Nanobody edits against a ribosomal-protein-alanine N-acetyltransferase

The target was ribosomal-protein-alanine N-acetyltransferase from an Acidobacteriota bacterium: MRPATRADIPAMVALAKSSATAPQWSAAQYEQMLALPKQEECPGAAGGTPTSRSRHERGPGRFTRVAMVIEEGSVLQGFAVAREIDHEWELENIAVASSARRRGLGTHLLGEFLDFARRQGAKSVYLEVRESNRAARSLYVKCAFIESGHRKSYYSDPVEDAVLYRLDFP

The starting nanobody, numbered sequentially along its chain, was: QVQLQESGGGLVQPGGSLRLSCIASGRTSEIVLMGWFRQVPGKERTFVSGILLIVDLPYYVNSVKGRFTISRDRAKNTVYLQMNSLKPEDTAVYYCAARIARRRGFYWGQGTQVTVSS

Co-folded model of the target and the binder:
């Protein structure tokens, strides 16, 4: 497993489109997300040029975004995208090719992601998943995630509730 | 129900080593996390080390990193804690713990005493 690069984006987009449950982000959204996160600018801050990193806020303050890929023979088989604020990590996107998922690469990718987050000092990891995605939910439960919430009509196409999961590292 | 049985505690000199074992029995297929906590008299149990079983992912409290190693034997439903470079502050009752899928709580063993003293 390795960090994603801009060259991986076309394959990441294609892989997400082949996944019924993955978020459908555009190539431009992936490019922005793979740009290093930037410091939030205060209103009126004099002369500060934003860093080369972009900001995508889901809560207040600064965040770091990371993307990781798994390959077999130079063919991208899966990826994960996450953001971090103050040691809290959100797994924003995870996708694995259907043939690779049948070989257990989904479990492998999630495990390597959790190990990476823990090594980076994560206190917790959280995520949202479609209520109907039984395979993903079963995997998260096996990885010791606990259901932490529920959001009505969170997804579209089709409209569906989300189940929230959280893993706290001790 | 899950039952846990620890072994391997004892008395050792500073700088010495011990290996703790924990055997799980009962409904072991639902166990997602196994690990070790320790308790000093008059204080609450504190986390030492754990292993996420589906991917064999170990983690440690900072005070034991590099000295303790958690591992497991899938065939025997057994988790080990190799404790090296032991210090007097490692003296405690060590409890094996297991977490079942979808639950926050732990099943606990009876504990095994580890004493580090000259």
């Amino acid at each position: 497993m390795r960090p994603a690069t801009r060259a991986d984006i076309p394959a990441m987009v294609a892989l997400a489109k082949s996944s019924a449950t993955a978020p459908q982000w555009s190539a431009a959204q992936y490019e922005q997300m793979l740009a290093l996160p930037k410091q939030e600018e205060c209103p009126g801050a004099a002369g500060g040029t934003p860093t080369s990193r972009s900001r995508h806020e889901r809560g207040p303050g600064r965040f770091t975004r990371v993307a990781m890929v798994i390959e077999e023979g130079s063919v991208l088989q899966g990826f994960a995208v996450a953001r971090e604020i103050d040691h809290e990590w959100e797994l924003e996107n995870i996708a694995v090719a259907s043939s690779a998922r049948r070989r257990g690469l989904g479990t492998h990718l999630l495990g390597e992601f959790l190990d990476f987050a823990r090594r980076q000092g994560a206190k917790s990891v959280y995520l949202e998943v479609r209520e109907s995605n039984r395979a993903a939910r079963s995997l998260y439960v096996k990885c010791a995630f606990i259901e932490s919430g529920h959001r009505k009509s969170y997804y579209s196409d089709p409209v569906e509730d989300a189940v929230l999961y959280r893993l706290d590292f001790p | 129900q899950v039952q846990l049985q620890e072994s391997g505690g004892g008395l050792v000199q500073p700088g010495g080593s011990l290996r703790l074992s924990c055997i799980a029995s009962g409904r072991t297929s639902e166990i997602v996390l196994m690990g070790w906590f320790r308790q000093v008299p008059g204080k609450e149990r504190t986390f030492v080390s754990g292993i996420l079983l589906i991917v064999d992912l170990p983690y440690y409290v900072n005070s034991v990193k590099g000295r303790f190693t958690i591992s497991r034997d899938r065939a025997k439903n057994t988790v080990y804690l190799q404790m090296n470079s032991l210090k007097p502050e490692d003296t405690a009752v060590y409890y094996c713990a297991a977490r079942i899928a979808r639950r926050r709580g732990f099943y606990w063993g009876q504990g095994t005493q580890v004493t580090v003293s000259s």

All structures and binding outcomes described here were predicted, and none was measured.

Mutant 1. Tyr59Asp changed a nanobody framework tyrosine that lay against Arg118, on a target helix. It ranked far lower than the starting design, which served as the reference. Asp59 kept the contact and formed a salt bridge with Arg118, so the contacts alone did not explain the drop. Stripping water from the carboxylate may have cost more than the ion pair returned.

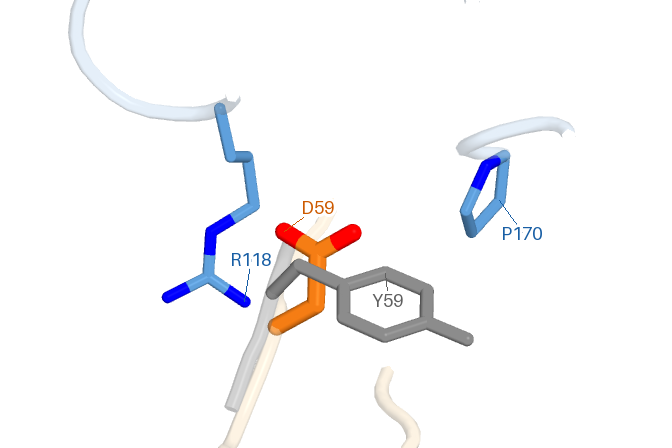
Tyr59Asp beside target Arg118 and Pro170, with the old side chain gray, the new one orange and target residues blue. Only one of the repeated predictions is pictured each time, with dashes for its possible hydrogen bonds; the discussion ignores those that don't recur across predictions.

Mutant 2. Tyr59Arg put the opposite charge in place of the same ring beside target Arg118. This mutant underperformed the reference in silico. Arg59 touched target Arg118 and Phe169 and hydrogen-bonded to the backbone of Pro170, but bringing two positive charges together probably outweighed those additions.

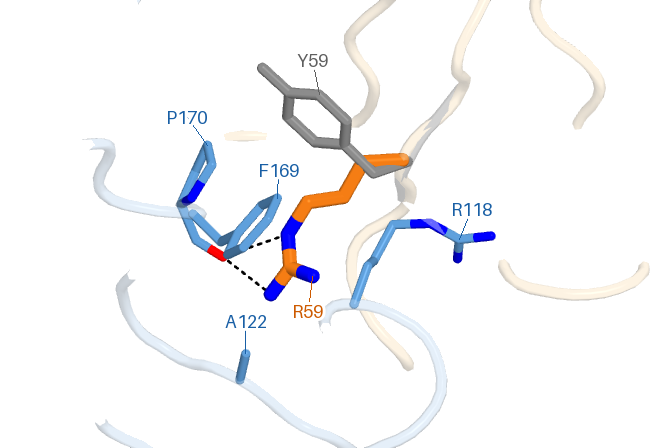
Tyr59Arg with target Arg118, Phe169 and Pro170.

Mutant 3. Tyr59Asn offered target Arg118 a neutral amide instead of the ring. It ranked about level with the reference, and tyrosine was retained. Asn59 still rested on Arg118. Since asparagine is close to aspartate in size, the comparison suggested that charge mattered more here than loss of the ring.

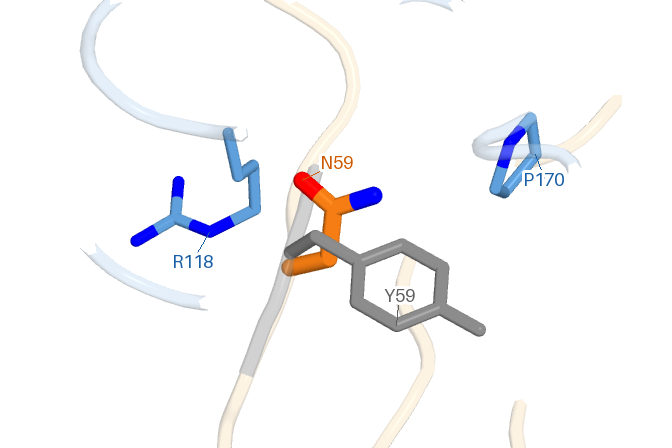
Tyr59Asn with target Arg118 and Pro170.

Mutant 4. Val32Gln replaced a CDR1 valine nestled against target Lys142 and Ala144, where a helix gives way to a loop. The mutant ranked far lower. No reliable binding pose emerged, so its contacts could not be read. A longer, polar side chain may have been a poor match for the alanine methyl group and the lysine's hydrocarbon stem.

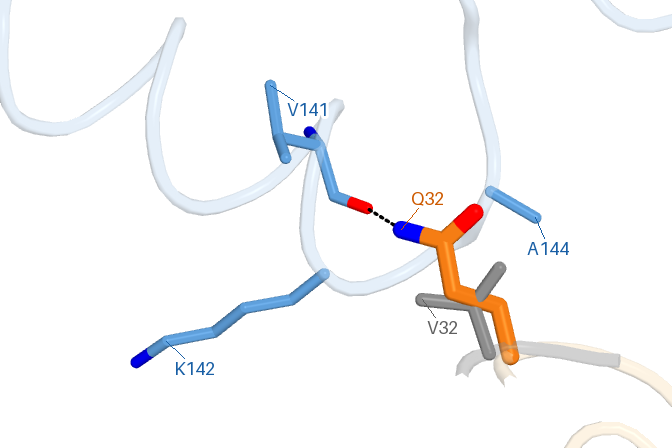
Val32Gln near target Val141, Lys142 and Ala144.

Mutant 5. Ile54Val trimmed a carbon from a CDR2 residue that spanned two target helices, touching Thr107 on one and Lys142 and Cys143 on the other. The ranking hardly moved, and the edit was not kept. Val54 reached Thr107 and Lys142 but no longer Cys143, while nanobody Arg104 gained a salt bridge with target Asp168. A slightly smaller hydrophobic residue seemed acceptable.

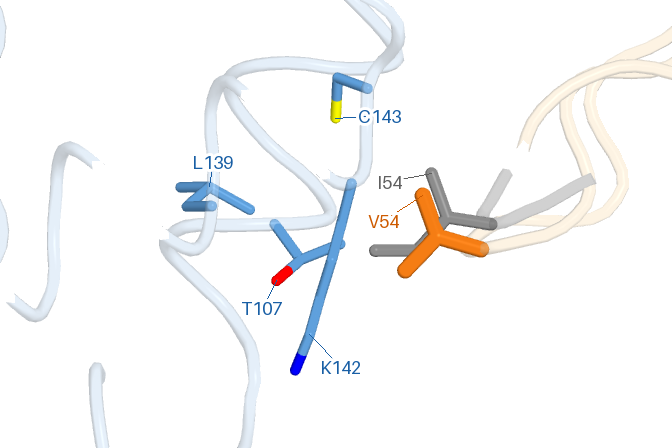
Ile54Val among target Thr107, Leu139, Lys142 and Cys143.

Mutant 6. Val55Gln altered the next CDR2 residue, which sat on target Thr107 and Gly111. It underperformed by a wide margin in silico, and the nanobody could not be placed with confidence. Glycine leaves a shallow hollow on a helix face, which probably suited compact valine better than a flexible amide needing hydrogen-bond partners.

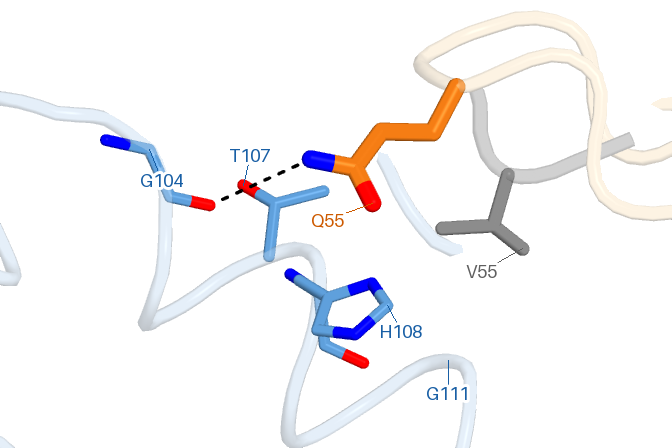
Val55Gln alongside target Thr107, His108 and Gly111.

Mutant 7. Val32Ile+Ile54Thr changed two residues that shared target Lys142, with Val32 also touching Ala144 and Ile54 also touching Thr107 and Cys143. The pair ranked far below the reference and gave no dependable pose. Extra bulk at 32 or a hydroxyl at 54 could have disturbed the packing, but neither edit was tested alone.

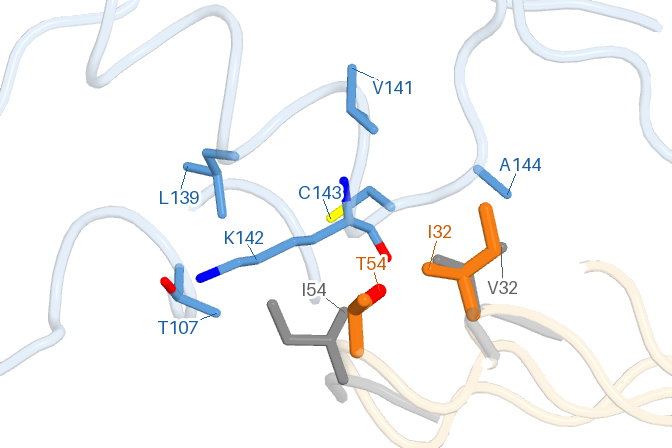
Val32Ile+Ile54Thr laid onto the reference pose, with target Thr107, Lys142, Cys143 and Ala144.

Mutant 8. Ile100Leu reshaped a CDR3 residue that had no persistent contact with the target. The result was essentially a tie, leaving the reference unchanged. Leu100 found no lasting partner either, consistent with a conservative swap away from the interface.

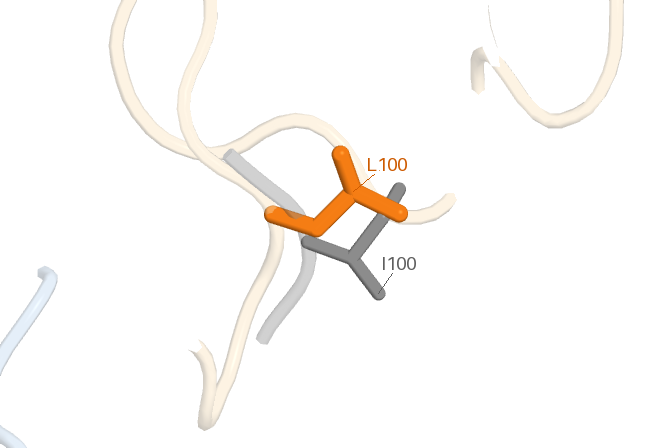
Ile100Leu, with no target residue near enough to be drawn.

Mutant 9. Arg103Glu reversed the charge of a CDR3 residue that only grazed Ile146, on a target strand. It outperformed the starting design in silico and became the reference. Glu103 remained just as peripheral, although nanobody Leu33 now met target Ala144. The glutamate's own contacts did not explain the gain. Interrupting the run of Arg102, Arg103 and Arg104 may have eased repulsion within the loop.

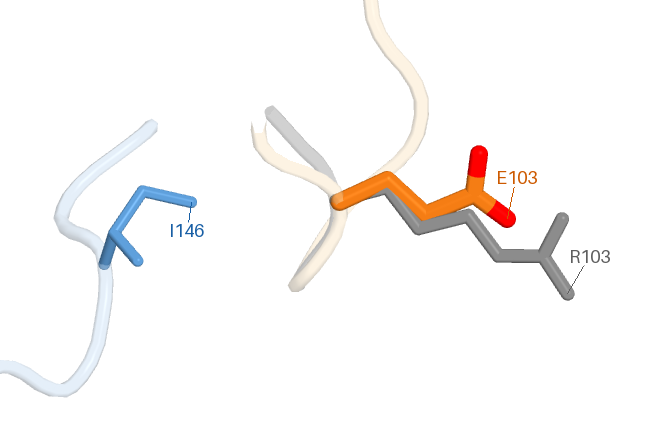
Arg103Glu near target Ile146.

Mutant 10. Arg102Gly removed the neighboring CDR3 side chain, which leaned on target Val141. It ranked on a par with the new reference and was not carried forward. Gly102 merely brushed target Val141 and Ile146, suggesting that the arginine's packing contributed little.

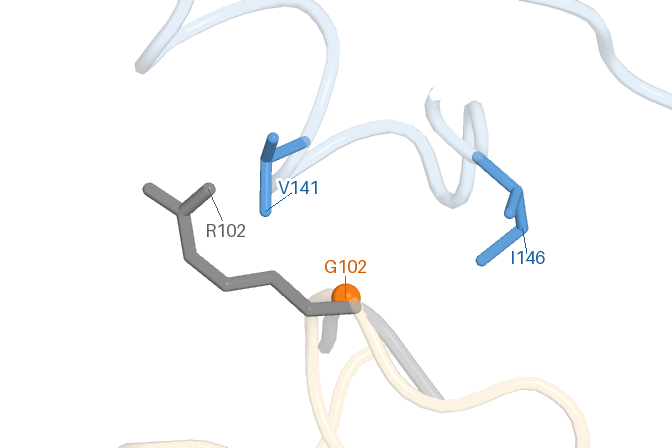
Arg102Gly near target Val141 and Ile146.

Mutant 11. Leu52Ser+Tyr59Leu replaced a CDR2 leucine on target Cys143 together with the framework tyrosine, which by now touched target Phe169 as well as Arg118. This mutant ranked far lower, with no convincing arrangement of the complex. Serine removed hydrophobic bulk, and leucine lacked the polar group that tyrosine and asparagine both carry. Either change, or both, could have been responsible.

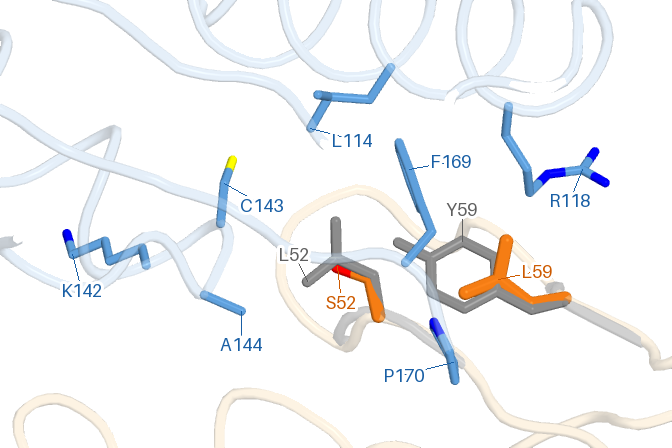
Leu52Ser+Tyr59Leu laid onto the reference pose, with target Arg118, Cys143, Phe169 and Pro170.

Mutant 12. Leu33Gln introduced an amide at the CDR1 position resting on target Ala144. It ranked higher and became the reference, retaining Arg103Glu. Gln33 still touched Ala144, while nanobody Leu52 lost target Cys143, and Ile54 and Val55 both lost target Thr107. These contacts offered no clear reason for the improvement. Perhaps glutamine better suited a position partly open to solvent.

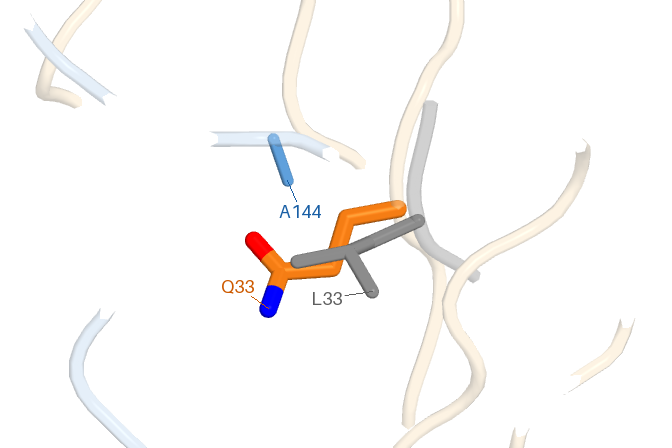
Leu33Gln beside target Ala144.

Mutant 13. Tyr59Arg recurred in this new background, where the tyrosine lay against target Arg118, Phe169 and Pro170. It underperformed heavily in silico. Arg59 kept those partners, but nanobody Gln33 lost target Ala144, and Arg104 lost a hydrogen bond to the backbone of target Glu147. Repulsion from Arg118 was again plausible, this time with effects that appeared to spread across the interface.

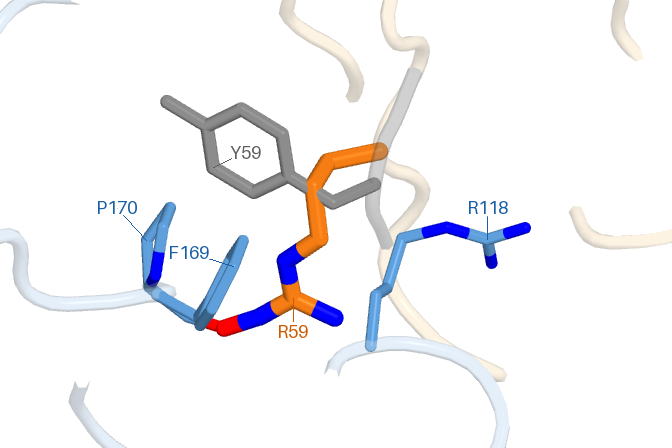
Tyr59Arg beside target Arg118, Phe169 and Pro170.

Mutant 14. Gln33Tyr+Arg99Leu changed two partners of target Ala144: Gln33 lay against it, and Arg99 of CDR3 hydrogen-bonded to its backbone. The combination ranked far lower, and its binding pose was uncertain. The tyrosine may have crowded the target loop, or leucine may have fitted poorly at 99, but their effects could not be separated.

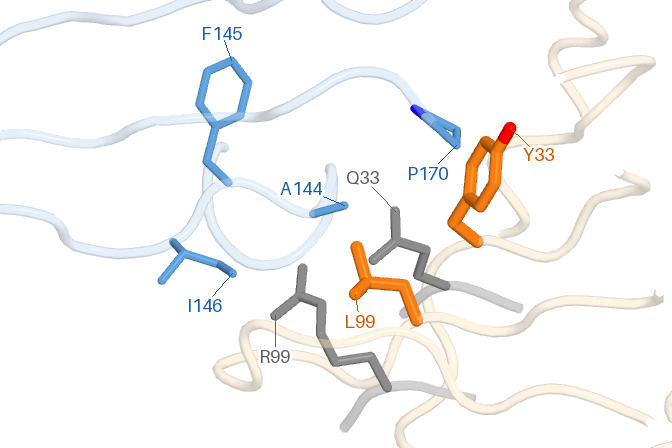
Gln33Tyr+Arg99Leu with target Ala144, Phe145, Ile146 and Pro170.

Mutant 15. Ile54Phe+Arg99Gly enlarged the CDR2 residue on target Lys142 and Cys143 and removed the arginine bonded to the backbone of target Ala144. The pair outperformed the reference in silico, and both edits were carried forward. Phe54 reached target Thr107, Leu139 and Lys142, nanobody Val55 picked up Cys143, and Gly99 had no lasting target contact. Nanobody Lys65 was no longer close to the like-charged target Arg118, and nanobody Arg104 lost its backbone hydrogen bond with target Glu147. Fuller packing between the helices was a likely contributor, though the credit could not be assigned to either edit alone. The Arg99 hydrogen bond was evidently dispensable in this setting.

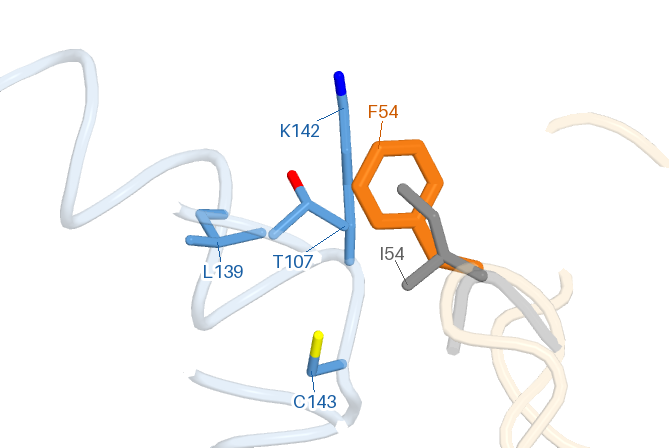
Ile54Phe among target Thr107, Leu139, Lys142 and Cys143.

Mutant 16. Leu57Phe put a ring at another CDR2 position, where leucine lay along target Leu114 and Asp115. It ranked far lower than the reference and yielded no trustworthy pose. The helix surface here probably left too little room for a rigid aromatic side chain.

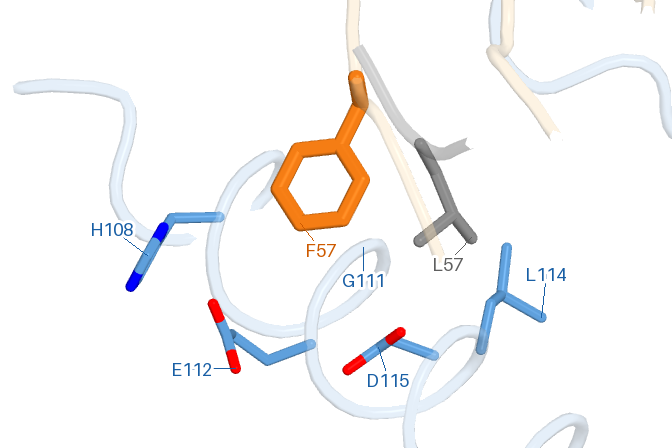
Leu57Phe alongside target Gly111, Leu114 and Asp115.

The best design overall was mutant 15, which carried Leu33Gln+Ile54Phe+Arg99Gly+Arg103Glu. It ranked far higher than the starting nanobody, and its interface was predicted with confidence.

Its sequence was: QVQLQESGGGLVQPGGSLRLSCIASGRTSEIVQMGWFRQVPGKERTFVSGILLFVDLPYYVNSVKGRFTISRDRAKNTVYLQMNSLKPEDTAVYYCAAGIARERGFYWGQGTQVTVSS

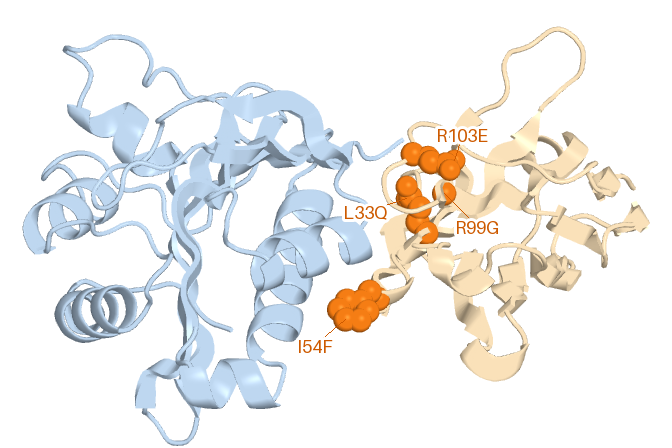
The whole final complex, with the target pale blue, the nanobody pale orange and the side chains that differ from the start as orange spheres.

Against this target, the predictions favored a largely hydrophobic binder surface fitted to two helices and the C-terminal tail. Compact valines served at nanobody position 32, against target Lys142 and Ala144, and at 55, against Gly111 and Cys143, with leucine at 57 on Leu114 and Asp115. Position 54 accepted hydrophobic residues of several sizes, and the best design had phenylalanine there, reaching target Leu139, together with glycine at 99. In the framework, Phe37 and Phe47 met target Pro170, while position 59 was best served by an uncharged side chain with a polar group, tyrosine or asparagine, beside target Arg118.

Around that core, the predictions preferred glutamine to leucine at nanobody position 33 and glutamate to arginine at 103. Nanobody Arg104 rested on target Ile146, whereas the Arg102 side chain appeared optional. They disfavored either charge at 59, even with a modelled salt bridge, as well as glutamine at 32 or 55 and phenylalanine at 57.